The target is a JAB domain-containing protein from an archaeon, Candidatus Woesearchaeota, and the sequence used here may be one domain of it. Many proteins of this family are metal-dependent proteases that remove ubiquitin or its relatives. The binder is a minibinder of 69 residues. Everything below is computed: the structures are predictions, and each verdict comes from a model's scoring of the interface, not from a laboratory measurement.

Target sequence: MSELLFFDVYVYKKPESIKSSTLHQQPMSPIREVLRRFGLFKEQGFSRVIITREVINSILDLGRDTYPREVMMFLGGRANSGVLRIDRLLFQPYEASPESAYARINFPLLTKPMGSFHSHPRGINRPSDADLRLFSKYPGVHLIISYPFRMQDIAAYDHNGERLGFEVAEK

Starting binder sequence: DPNFVERHFSADEREAHRALVRRADAGDKSAIPEFRDLFDKVAAKPEVTAEHRERLRQALEGVAAILNQ

A model of the two together, with the target as the first chain:
């Protein structure tokens, strides 16, 4: 598990764009613009989110396979020229505990998360206060998937907790 | 300093800040005194500079001006 994530971080992927999204973020509000001017609001480094079909299928399968328990994982990808592309899951290394045999994969230092996903098995796909605190700590896009874990049950948010649209790339 | 909030607001203060931004975006004028209370609390921290305190004051003034239009 951990070893696969290490190799996934190093895999080069060419952009595959399906351009048709009308789900762009709204223009920055006057409140946010004033706060940004004084260093009290940070813009995210992207205006579009693309998630590969492979990742979409994986997170929905994980939601279903772990139901009724919550599941959470970080997302891997890159932001280039205002486009955030999410193309892999990042697994936590369970073997990092001092009580277990740990195999040395320097995974956490080489992989920056570009988001997260987690499931709401009994709730709706809106963030709790605890979710918003988590989102504020990590860059990128944060997905909440809710039962019954269909495509329409995915909601995306930025690190400020603002709802985002996203596009699916079939690659 | 784009990292001022991350550096000087506690986790609870960052959450309060985000909630106040959402309320102000919705036009809620009652957010103004709560922004003031939050910014006063941050401005009182010993590690916050006079320049940063002035930025907090100016930001609050701008938020209030927008909401009171």
């Amino acid at each position: 598990m951990s070893e696969l994530l290490f190799f996934d971080v190093y895999v080069y992927k060419k952009p595959e764009s399906i351009k048709s999204s009308t789900l762009h973020q709204q223009p920055m509000s006057p409140i946010r613009e004033v706060l940004r001017r004084f260093g009290l609001f940070k813009e995210q480094g992207f205006s579009r989110v693309i998630i590969t079909r492979e990742v979409i299928n994986s997170i929905l399968d994980l939601g279903r396979d772990t139901y009724p328990r919550e599941v959470m994982m970080f997302l891997g990808g890159r932001a280039n020229s205002g486009v955030l592309r999410i193309d892999r899951l990042l697994f936590q290394p369970y073997e990092a505990s001092p009580e277990s045999a740990y195999a040395r994969i320097n995974f956490p230092l080489l992989t920056k998360p570009m988001g997260s996903f987690h499931s709401h098995p009994r709730g709706i796909n809106r963030p709790s206060d605890a979710d918003l605190r988590l989102f504020s700590k990590y860059p990128g896009v944060h997905l909440i998937i809710s039962y019954p874990f269909r495509m329409q049950d995915i909601a995306a948010y930025d690190h400020n907790g603002e709802r985002l649209g996203f596009e699916v790339a079939e690659k | 300093d784009p990292n001022f909030v991350e550096r000087h607001f506690s986790a609870d203060e960052r959450e309060a800040h985000r909630a106040l931004v959402r309320r102000a975006d919705a036009g809620d004028k009652s957010a103004i005194p709560e922004f003031r209370d939050l910014f006063d609390k941050v401005a009182a921290k010993p590690e916050v500079t006079a320049e940063h305190r002035e930025r907090l004051r100016q930001a609050l003034e701008g938020v209030a001006a927008i909401l009171n239009q």

The site on the target centers on a helix whose nonpolar side chains include Pro30, Ile31, Val34, Leu35 and Phe38, followed by a loop with Leu40 and Lys42. Beside it lies a second region, containing Arg126, Pro127, Asp129, Leu132, Ser136, Tyr157, Asn160 and Glu162. The surface is thus greasy in the middle, with charges of both signs around it. The starting binder met it with an N-terminal loop and three helices. Its Phe4, Val5, Phe9, Phe39 and Leu56 gathered around target Leu40, while Val21, Val63 and Ile66 covered the target helix. Its Asp25 paired with target Arg32 but also sat near the like-charged Glu162.

The first mutant carried Gln58Glu, in helix 3 of the binder. Predicted binding was unchanged, so the incumbent stayed the starting design. Gln58 had rested against target Phe38, and Glu58 did the same. The new negative charge found no partner on the target, which may be why it made no difference.

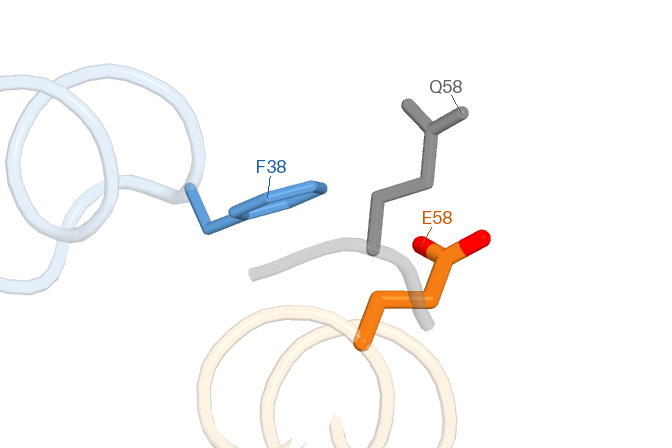
Binder mutation Gln58Glu beside target Phe38, with the old side chain in gray, the new one in orange and the target residue in blue. Each close-up shows one of several predicted models, with close polar atoms joined by dashes; only those that persist from model to model count as bonds in the text.

The next mutant combined three mutations: Phe4Tyr in the N-terminal loop, Ala11Phe in helix 1 and Gln58Glu in helix 3. It scored level with the incumbent, which was kept. Phe4 had touched target Leu40, whereas Tyr4 met Lys42 and Ser136. Ala11 had no steady partner, but Phe11 reached Arg126, Pro127, Leu132 and Tyr157. Glu58 stayed on Phe38. The binder also shifted in its predicted pose, and its Glu6 lost a salt bridge with Lys42 while gaining contact with Leu40. Such losses may have offset the new contacts, but the combination cannot show which mutation did what.

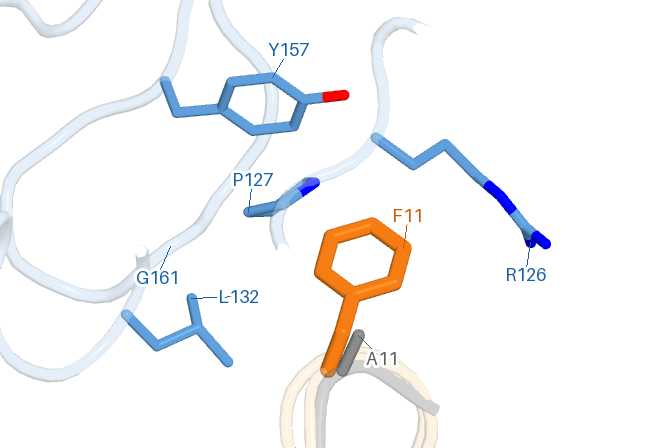
Binder mutation Ala11Phe near target Arg126, Pro127, Leu132, Tyr157 and Gly161, with the old binder laid onto the new pose.

Position 58 was then changed from polar to nonpolar, with Gln58Leu. In silico, this mutant neither outperformed nor underperformed the incumbent, and the starting design was retained. Leu58 kept the contact with target Phe38 and added no other. With Gln, Glu and Leu all touching the same residue, the kind of side chain seemed to matter little here.

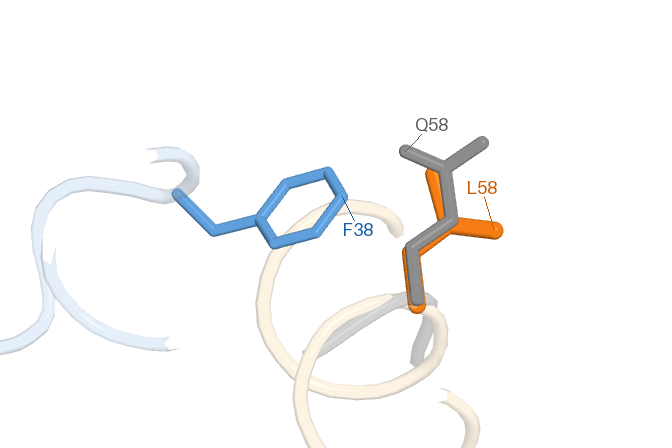
Binder mutation Gln58Leu beside target Phe38.

Phe4Tyr was next tried alone. Computed binding held steady, and the incumbent did not change. The ring moved from target Leu40 to Lys42, and the backbones of binder Val5 and Glu6 gained hydrogen bonds with the backbone of Gly39. Against that, the salt bridge between Glu6 and Lys42 disappeared, so the gains and the loss may have balanced.

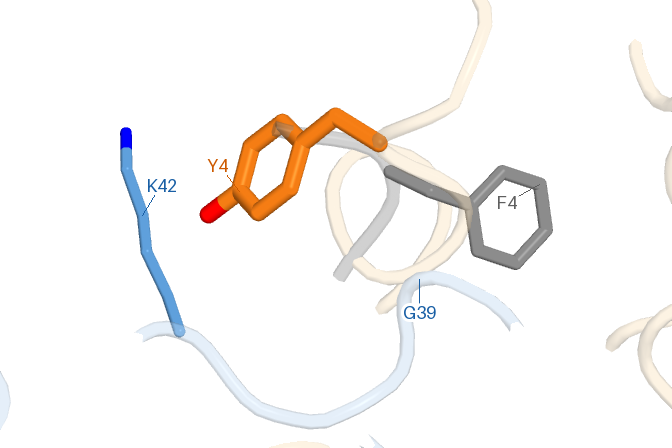
Binder mutation Phe4Tyr near target Gly39 and Lys42, with the old binder laid onto the new pose.

In the middle of helix 1, a mutant replaced a nonpolar side chain with a polar one: Val21Thr. Its predicted binding was unchanged, and the incumbent stood. Both side chains touched target Arg32 and Leu35. Thr is close to Val in size, which may explain why the swap was tolerated.

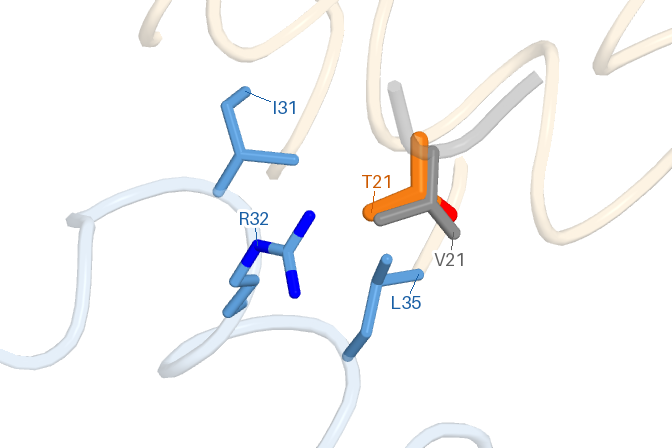
Binder mutation Val21Thr near target Ile31, Arg32 and Leu35.

Arg18Lys, also in helix 1, exchanged one positive charge for another. The mutant was neither superior nor inferior by the score, so the starting design remained the incumbent. Arg18 had made a hydrogen bond to target Ser136 and lain against Asn160. Lys18 bonded to the backbone of Ser136 instead and no longer touched Asn160. One polar contact replaced another, in keeping with a flat result.

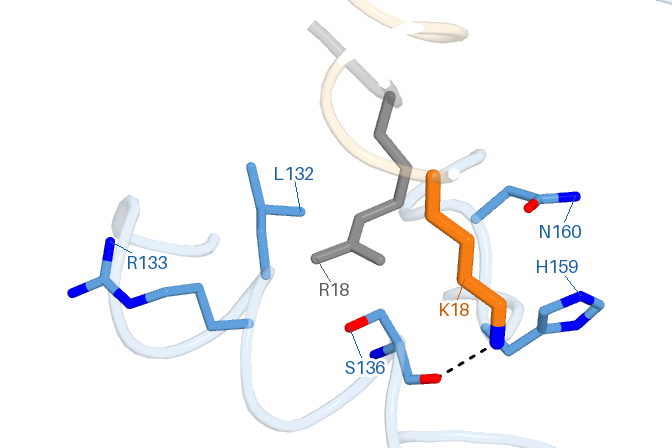
Binder mutation Arg18Lys near target Leu132, Arg133, Ser136, His159 and Asn160.

At the very start of the chain, Asp1Met was tested. Computed binding stayed where it was, and so did the incumbent. Asp1 had made only marginal contact with target Gly39, and Met1 made none that lasted. Elsewhere, the backbone of Phe4 gained a hydrogen bond with that of Gly39, and Arg18 gained one to the backbone of Asn160. The contacts do not explain why these additions brought no benefit.

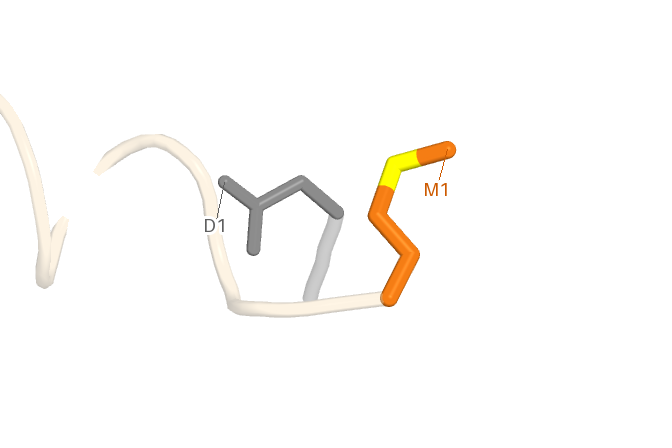
Binder mutation Asp1Met, with the old binder laid onto the new pose and no target residue close enough to be drawn.

Two helix 1 mutations came together in the next mutant: Arg18Phe and Asp25Glu. It was predicted to boost binding by a large margin, and it became the incumbent, with both mutations carried forward. Phe18 lay over target Asn160, Gly161 and Glu162, giving up the hydrogen bond to Ser136. Glu25 kept the hydrogen bond to Ser29 and the salt bridge with Arg32, and it now also touched Ser29 and Ile31. The clash of like charges with Glu162 was no longer seen. Nearby, Asp12 formed a salt bridge with Arg126, Arg14 met Leu132, and the backbone of Ala11 bonded to Asp129, while Leu67 let go of Ile31. Better-placed charge may have contributed, but the two mutations were not separated.

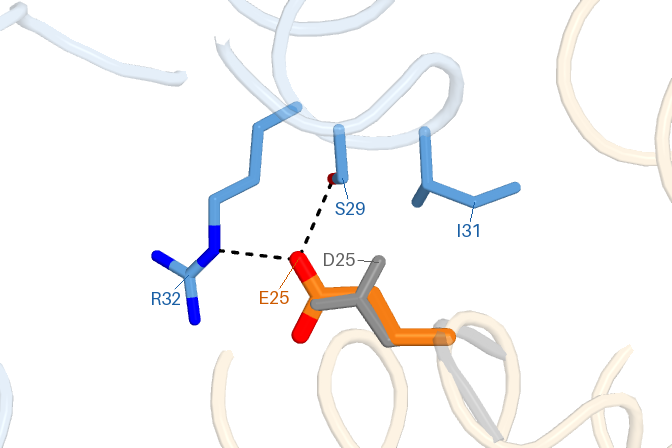
Binder mutation Asp25Glu near target Ser29, Ile31 and Arg32, with the old binder laid onto the new pose.

Phe4Tyr, already tried on the starting design, was repeated on this new incumbent. This time computed binding went up, and Tyr4 was carried forward. As before, the ring left target Leu40 for Lys42, and the backbones of Val5 and Glu6 bonded with that of Gly39. Glu6 also gained contact with Leu40, while Arg55 lost its contact with Phe38. These contacts largely resemble those of the earlier attempt, so they do not fully explain why the mutation helped only in this setting.

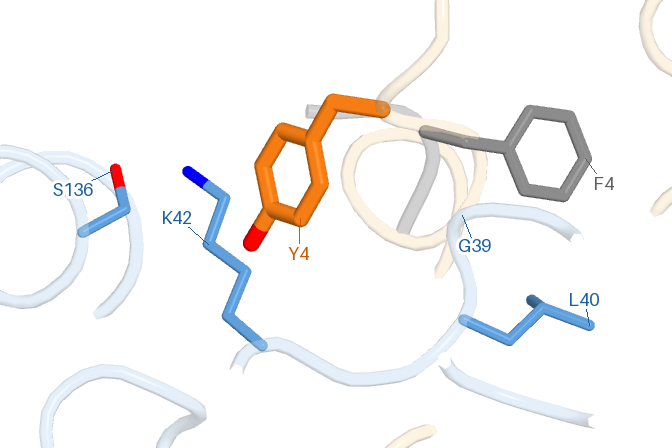
Binder mutation Phe4Tyr near target Gly39, Leu40, Lys42 and Ser136.

Ala11Phe, previously seen only in a combination, was now made alone. The mutant outperformed the incumbent in silico and took its place. Ala11 had offered only a backbone hydrogen bond to target Asp129. Phe11 lost that bond but reached Arg126, Pro127, Leu132 and Tyr157, at the small cost of Phe18 leaving Gly161. A large aromatic ring suits such partly nonpolar surroundings, a likely reason for the gain.

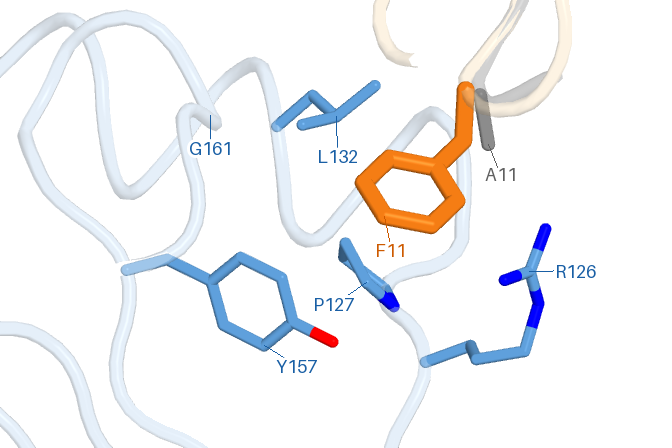
Binder mutation Ala11Phe near target Arg126, Pro127, Leu132, Tyr157 and Gly161, with the old binder laid onto the new pose.

Further along helix 1, Ala16Glu introduced a negative charge. Predicted binding was unchanged, and the incumbent was kept. Neither Ala16 nor Glu16 had a steady contact with the target, so a flat result is what one would expect of a residue outside the interface.

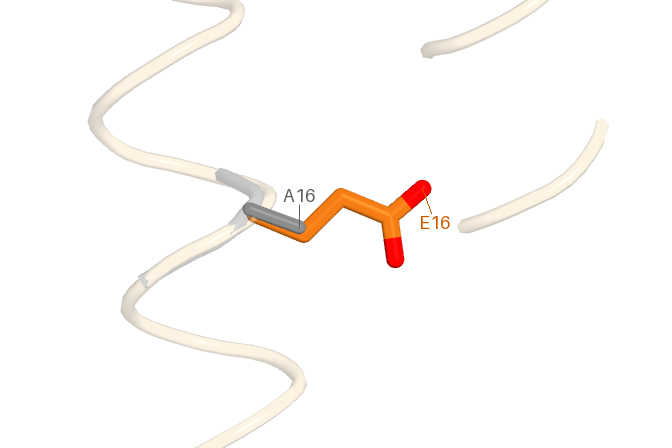
Binder mutation Ala16Glu, with no target residue close enough to be drawn.

The following mutant paired Asn3Arg in the N-terminal loop with Glu25Tyr in helix 1. It was predicted to diminish binding, and both mutations were dropped. Arg3, like Asn3, made only fleeting contact, now with target Phe38 as well as Gly39. Glu25 had held Ser29 and Arg32 and touched Ile31, but Tyr25 kept only Ser29. In the loop, Tyr4 exchanged Ser136 for Gly39, Val5 left Gly39, and the backbone bond from Glu6 to Gly39 was lost. Tyr cannot replace the negative charge that paired with Arg32, which may account for part of the drop, although Asn3Arg could have contributed too.

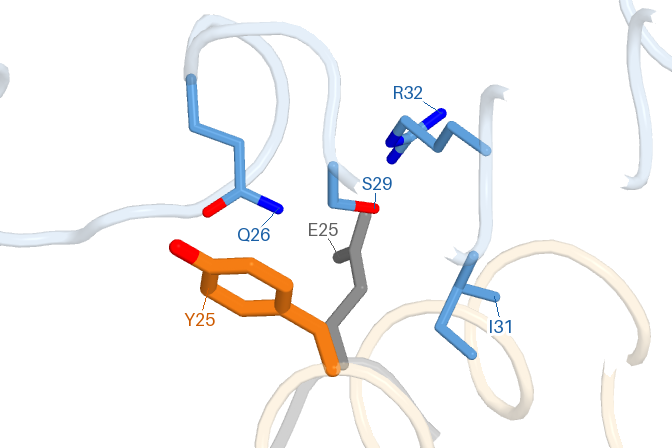
Binder mutation Glu25Tyr near target Gln26, Ser29, Ile31 and Arg32.

In helix 3, Ile66Val shortened a nonpolar side chain. The score barely distinguished this mutant from the incumbent, which remained in place. Ile66 had covered target Pro30, Ile31 and Val34, and Val66 lost only Val34. Enough nonpolar contact may have survived the trimming.

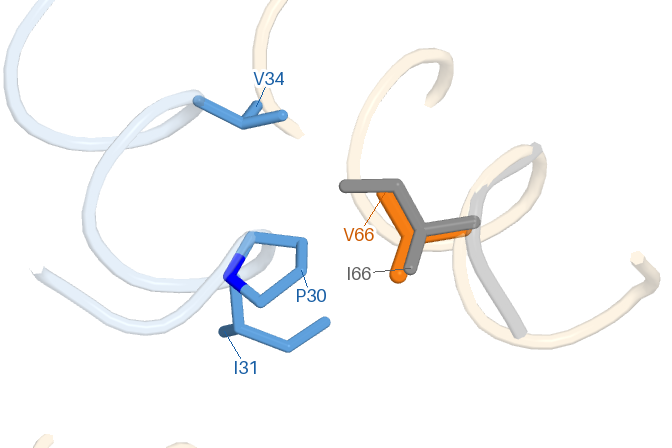
Binder mutation Ile66Val near target Pro30, Ile31 and Val34.

Val63Leu made the opposite kind of change in the same helix, enlarging a nonpolar side chain. Predicted binding was again unchanged, and Val63 was retained. Leu63 held on to target Ile31 and Leu35 and added Val34, while binder Leu67 regained Ile31. The contacts do not show why this extra coverage earned nothing.

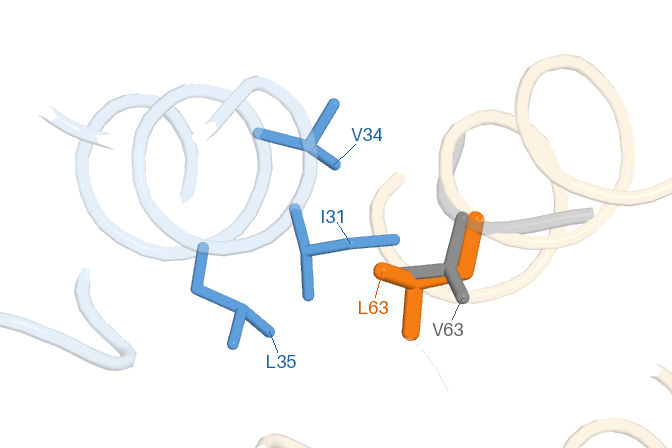
Binder mutation Val63Leu near target Ile31, Val34 and Leu35.

Three mutations then arrived together: Glu6Leu in the N-terminal loop, and Gln58Glu and Val63Met in helix 3. Predicted binding was improved, and all three were carried into the new incumbent. Leu6 kept its backbone hydrogen bond with target Gly39 and its contact with Leu40, and it added Asn160. Glu58 stayed on Phe38, and Met63 touched Ile31 and Leu35 just as Val63 had. His17 gained contact with Leu40 and a hydrogen bond to its backbone, while Ile66 lost Val34. A nonpolar residue at position 6 suits Leu40, but Glu6Leu was never tested alone, so the credit remains shared.

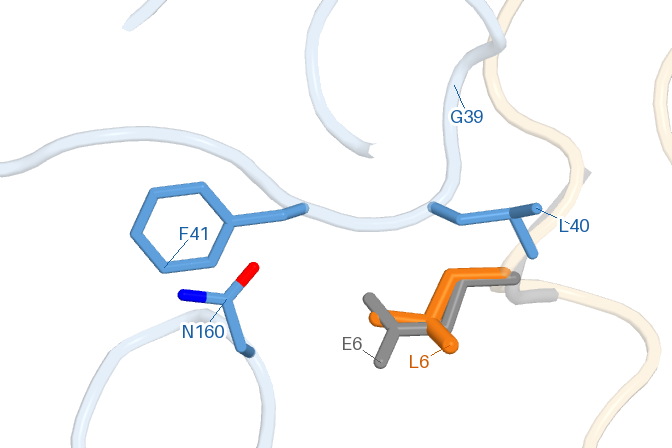
Binder mutation Glu6Leu near target Gly39, Leu40, Phe41 and Asn160.

Tyr4Arg put a positive charge in the N-terminal loop. By the score, the mutant matched the incumbent, and Tyr4 was kept. Tyr4 had rested on target Lys42 and Ser136, whereas Arg4 had only slight contact with Gly39 and Ser136. Arg and Lys carry like charges, which may explain the retreat from Lys42, but the contacts do not explain why losing it cost nothing.

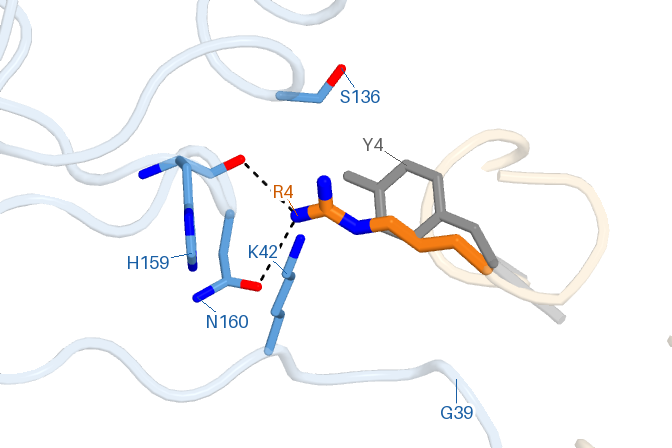
Binder mutation Tyr4Arg near target Gly39, Lys42, Ser136, His159 and Asn160.

Arg55Lys, in helix 3, kept the positive charge and altered the group bearing it. It left computed binding level, and the incumbent was unchanged. Both residues lay against target Phe38, so preserving that contact probably sufficed.

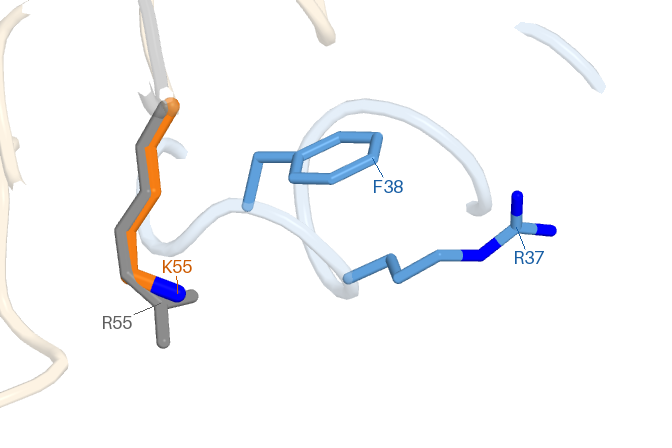
Binder mutation Arg55Lys near target Arg37 and Phe38.

Position 4 was revisited with a larger aromatic, Tyr4Trp. This mutant was neither better nor worse in silico, and Tyr4 stayed. Trp4 kept target Lys42, gave up Ser136, and added Gly39, Phe41 and Asn160. The wider contact brought no predicted benefit, for reasons the contacts leave open.

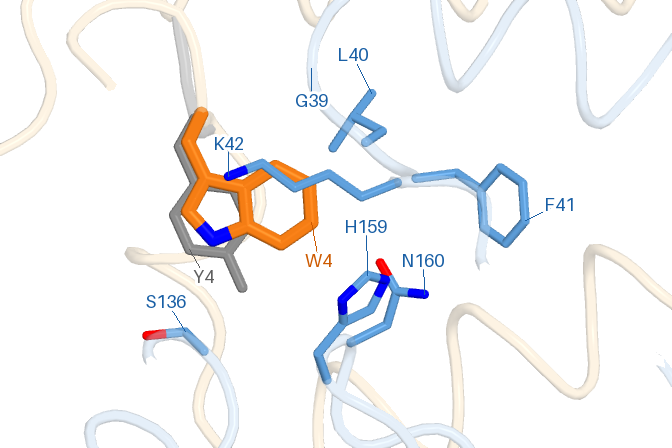
Binder mutation Tyr4Trp near target Gly39, Leu40, Phe41, Lys42, Ser136, His159 and Asn160.

In helix 2, Phe39Tyr added a hydroxyl group to an aromatic ring. Predicted binding did not move, and Phe39 was retained. Both rings touched target Leu40. Elsewhere, Tyr4 gained a hydrogen bond to Asn160 but lost its contact with Ser136, a trade that may have evened out.

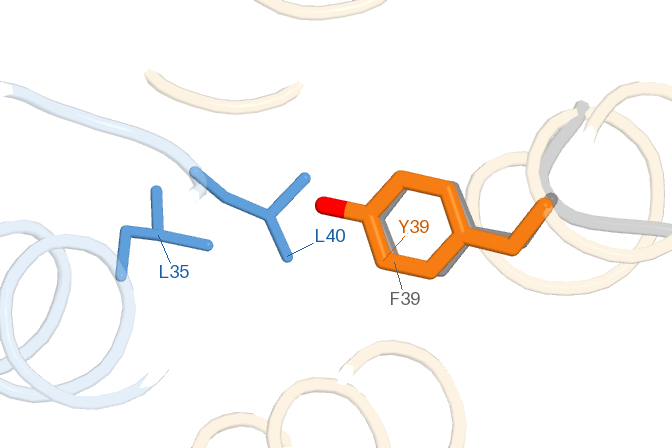
Binder mutation Phe39Tyr near target Leu35 and Leu40.

The overall best was therefore the incumbent that had gained Glu6Leu, Gln58Glu and Val63Met on top of Arg18Phe, Asp25Glu, Phe4Tyr and Ala11Phe. By computed binding it was far superior to the starting design.

Final binder sequence: DPNYVLRHFSFDEREAHFALVRRAEAGDKSAIPEFRDLFDKVAAKPEVTAEHRERLREALEGMAAILNQ

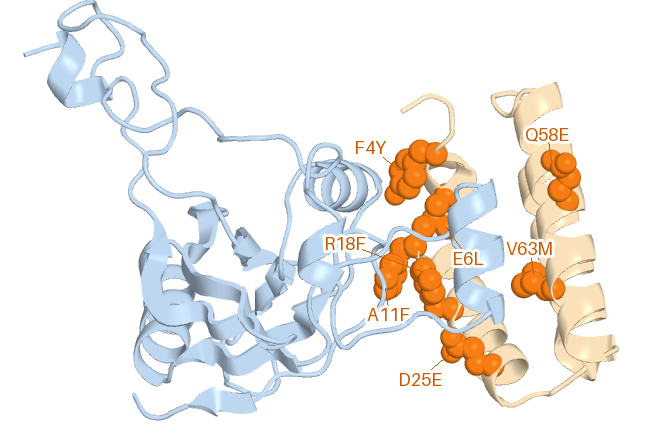
The whole final complex, with the target in pale blue, the binder in pale orange and the side chains that differ from the start shown as orange spheres.

Taken together, the predictions favor a binder that covers the greasy center of this target and matches the charges around it. Around target Leu40, they favor mostly nonpolar residues: Val5, Leu6, Phe9, Phe39 and Leu56, with His17 alongside. Tyr served as well as Phe at position 39. Over Ile31 and Leu35, modest nonpolar side chains suffice at positions 21, 63 and 66, and small changes of size, or Thr at 21, were tolerated.

Position 11 gives the clearest single lesson. A large aromatic there was favored beside Arg126, Pro127, Leu132 and Tyr157, though only once the rest of the interface had improved. Position 25 appears to want an acid that pairs with Arg32. Glu was part of the largest gain, and Tyr was part of the only predicted loss, but each came with a second mutation. Phe18 shares the credit for that gain, just as Leu6, Glu58 and Met63 share theirs; at 58, Glu alone had made no difference to the starting design.

Other positions are more forgiving. Tyr4 helped in one setting, yet Arg and Trp later scored alike. Position 55 accepted Arg or Lys against Phe38, and positions 1 and 16 offered little to gain. What the predictions advise against, with the doubt noted, is giving up the acid opposite Arg32. General chemistry adds a caution that no mutant isolated: acids are better placed near Arg32 and Arg126 than crowded against Asp129 or Glu162.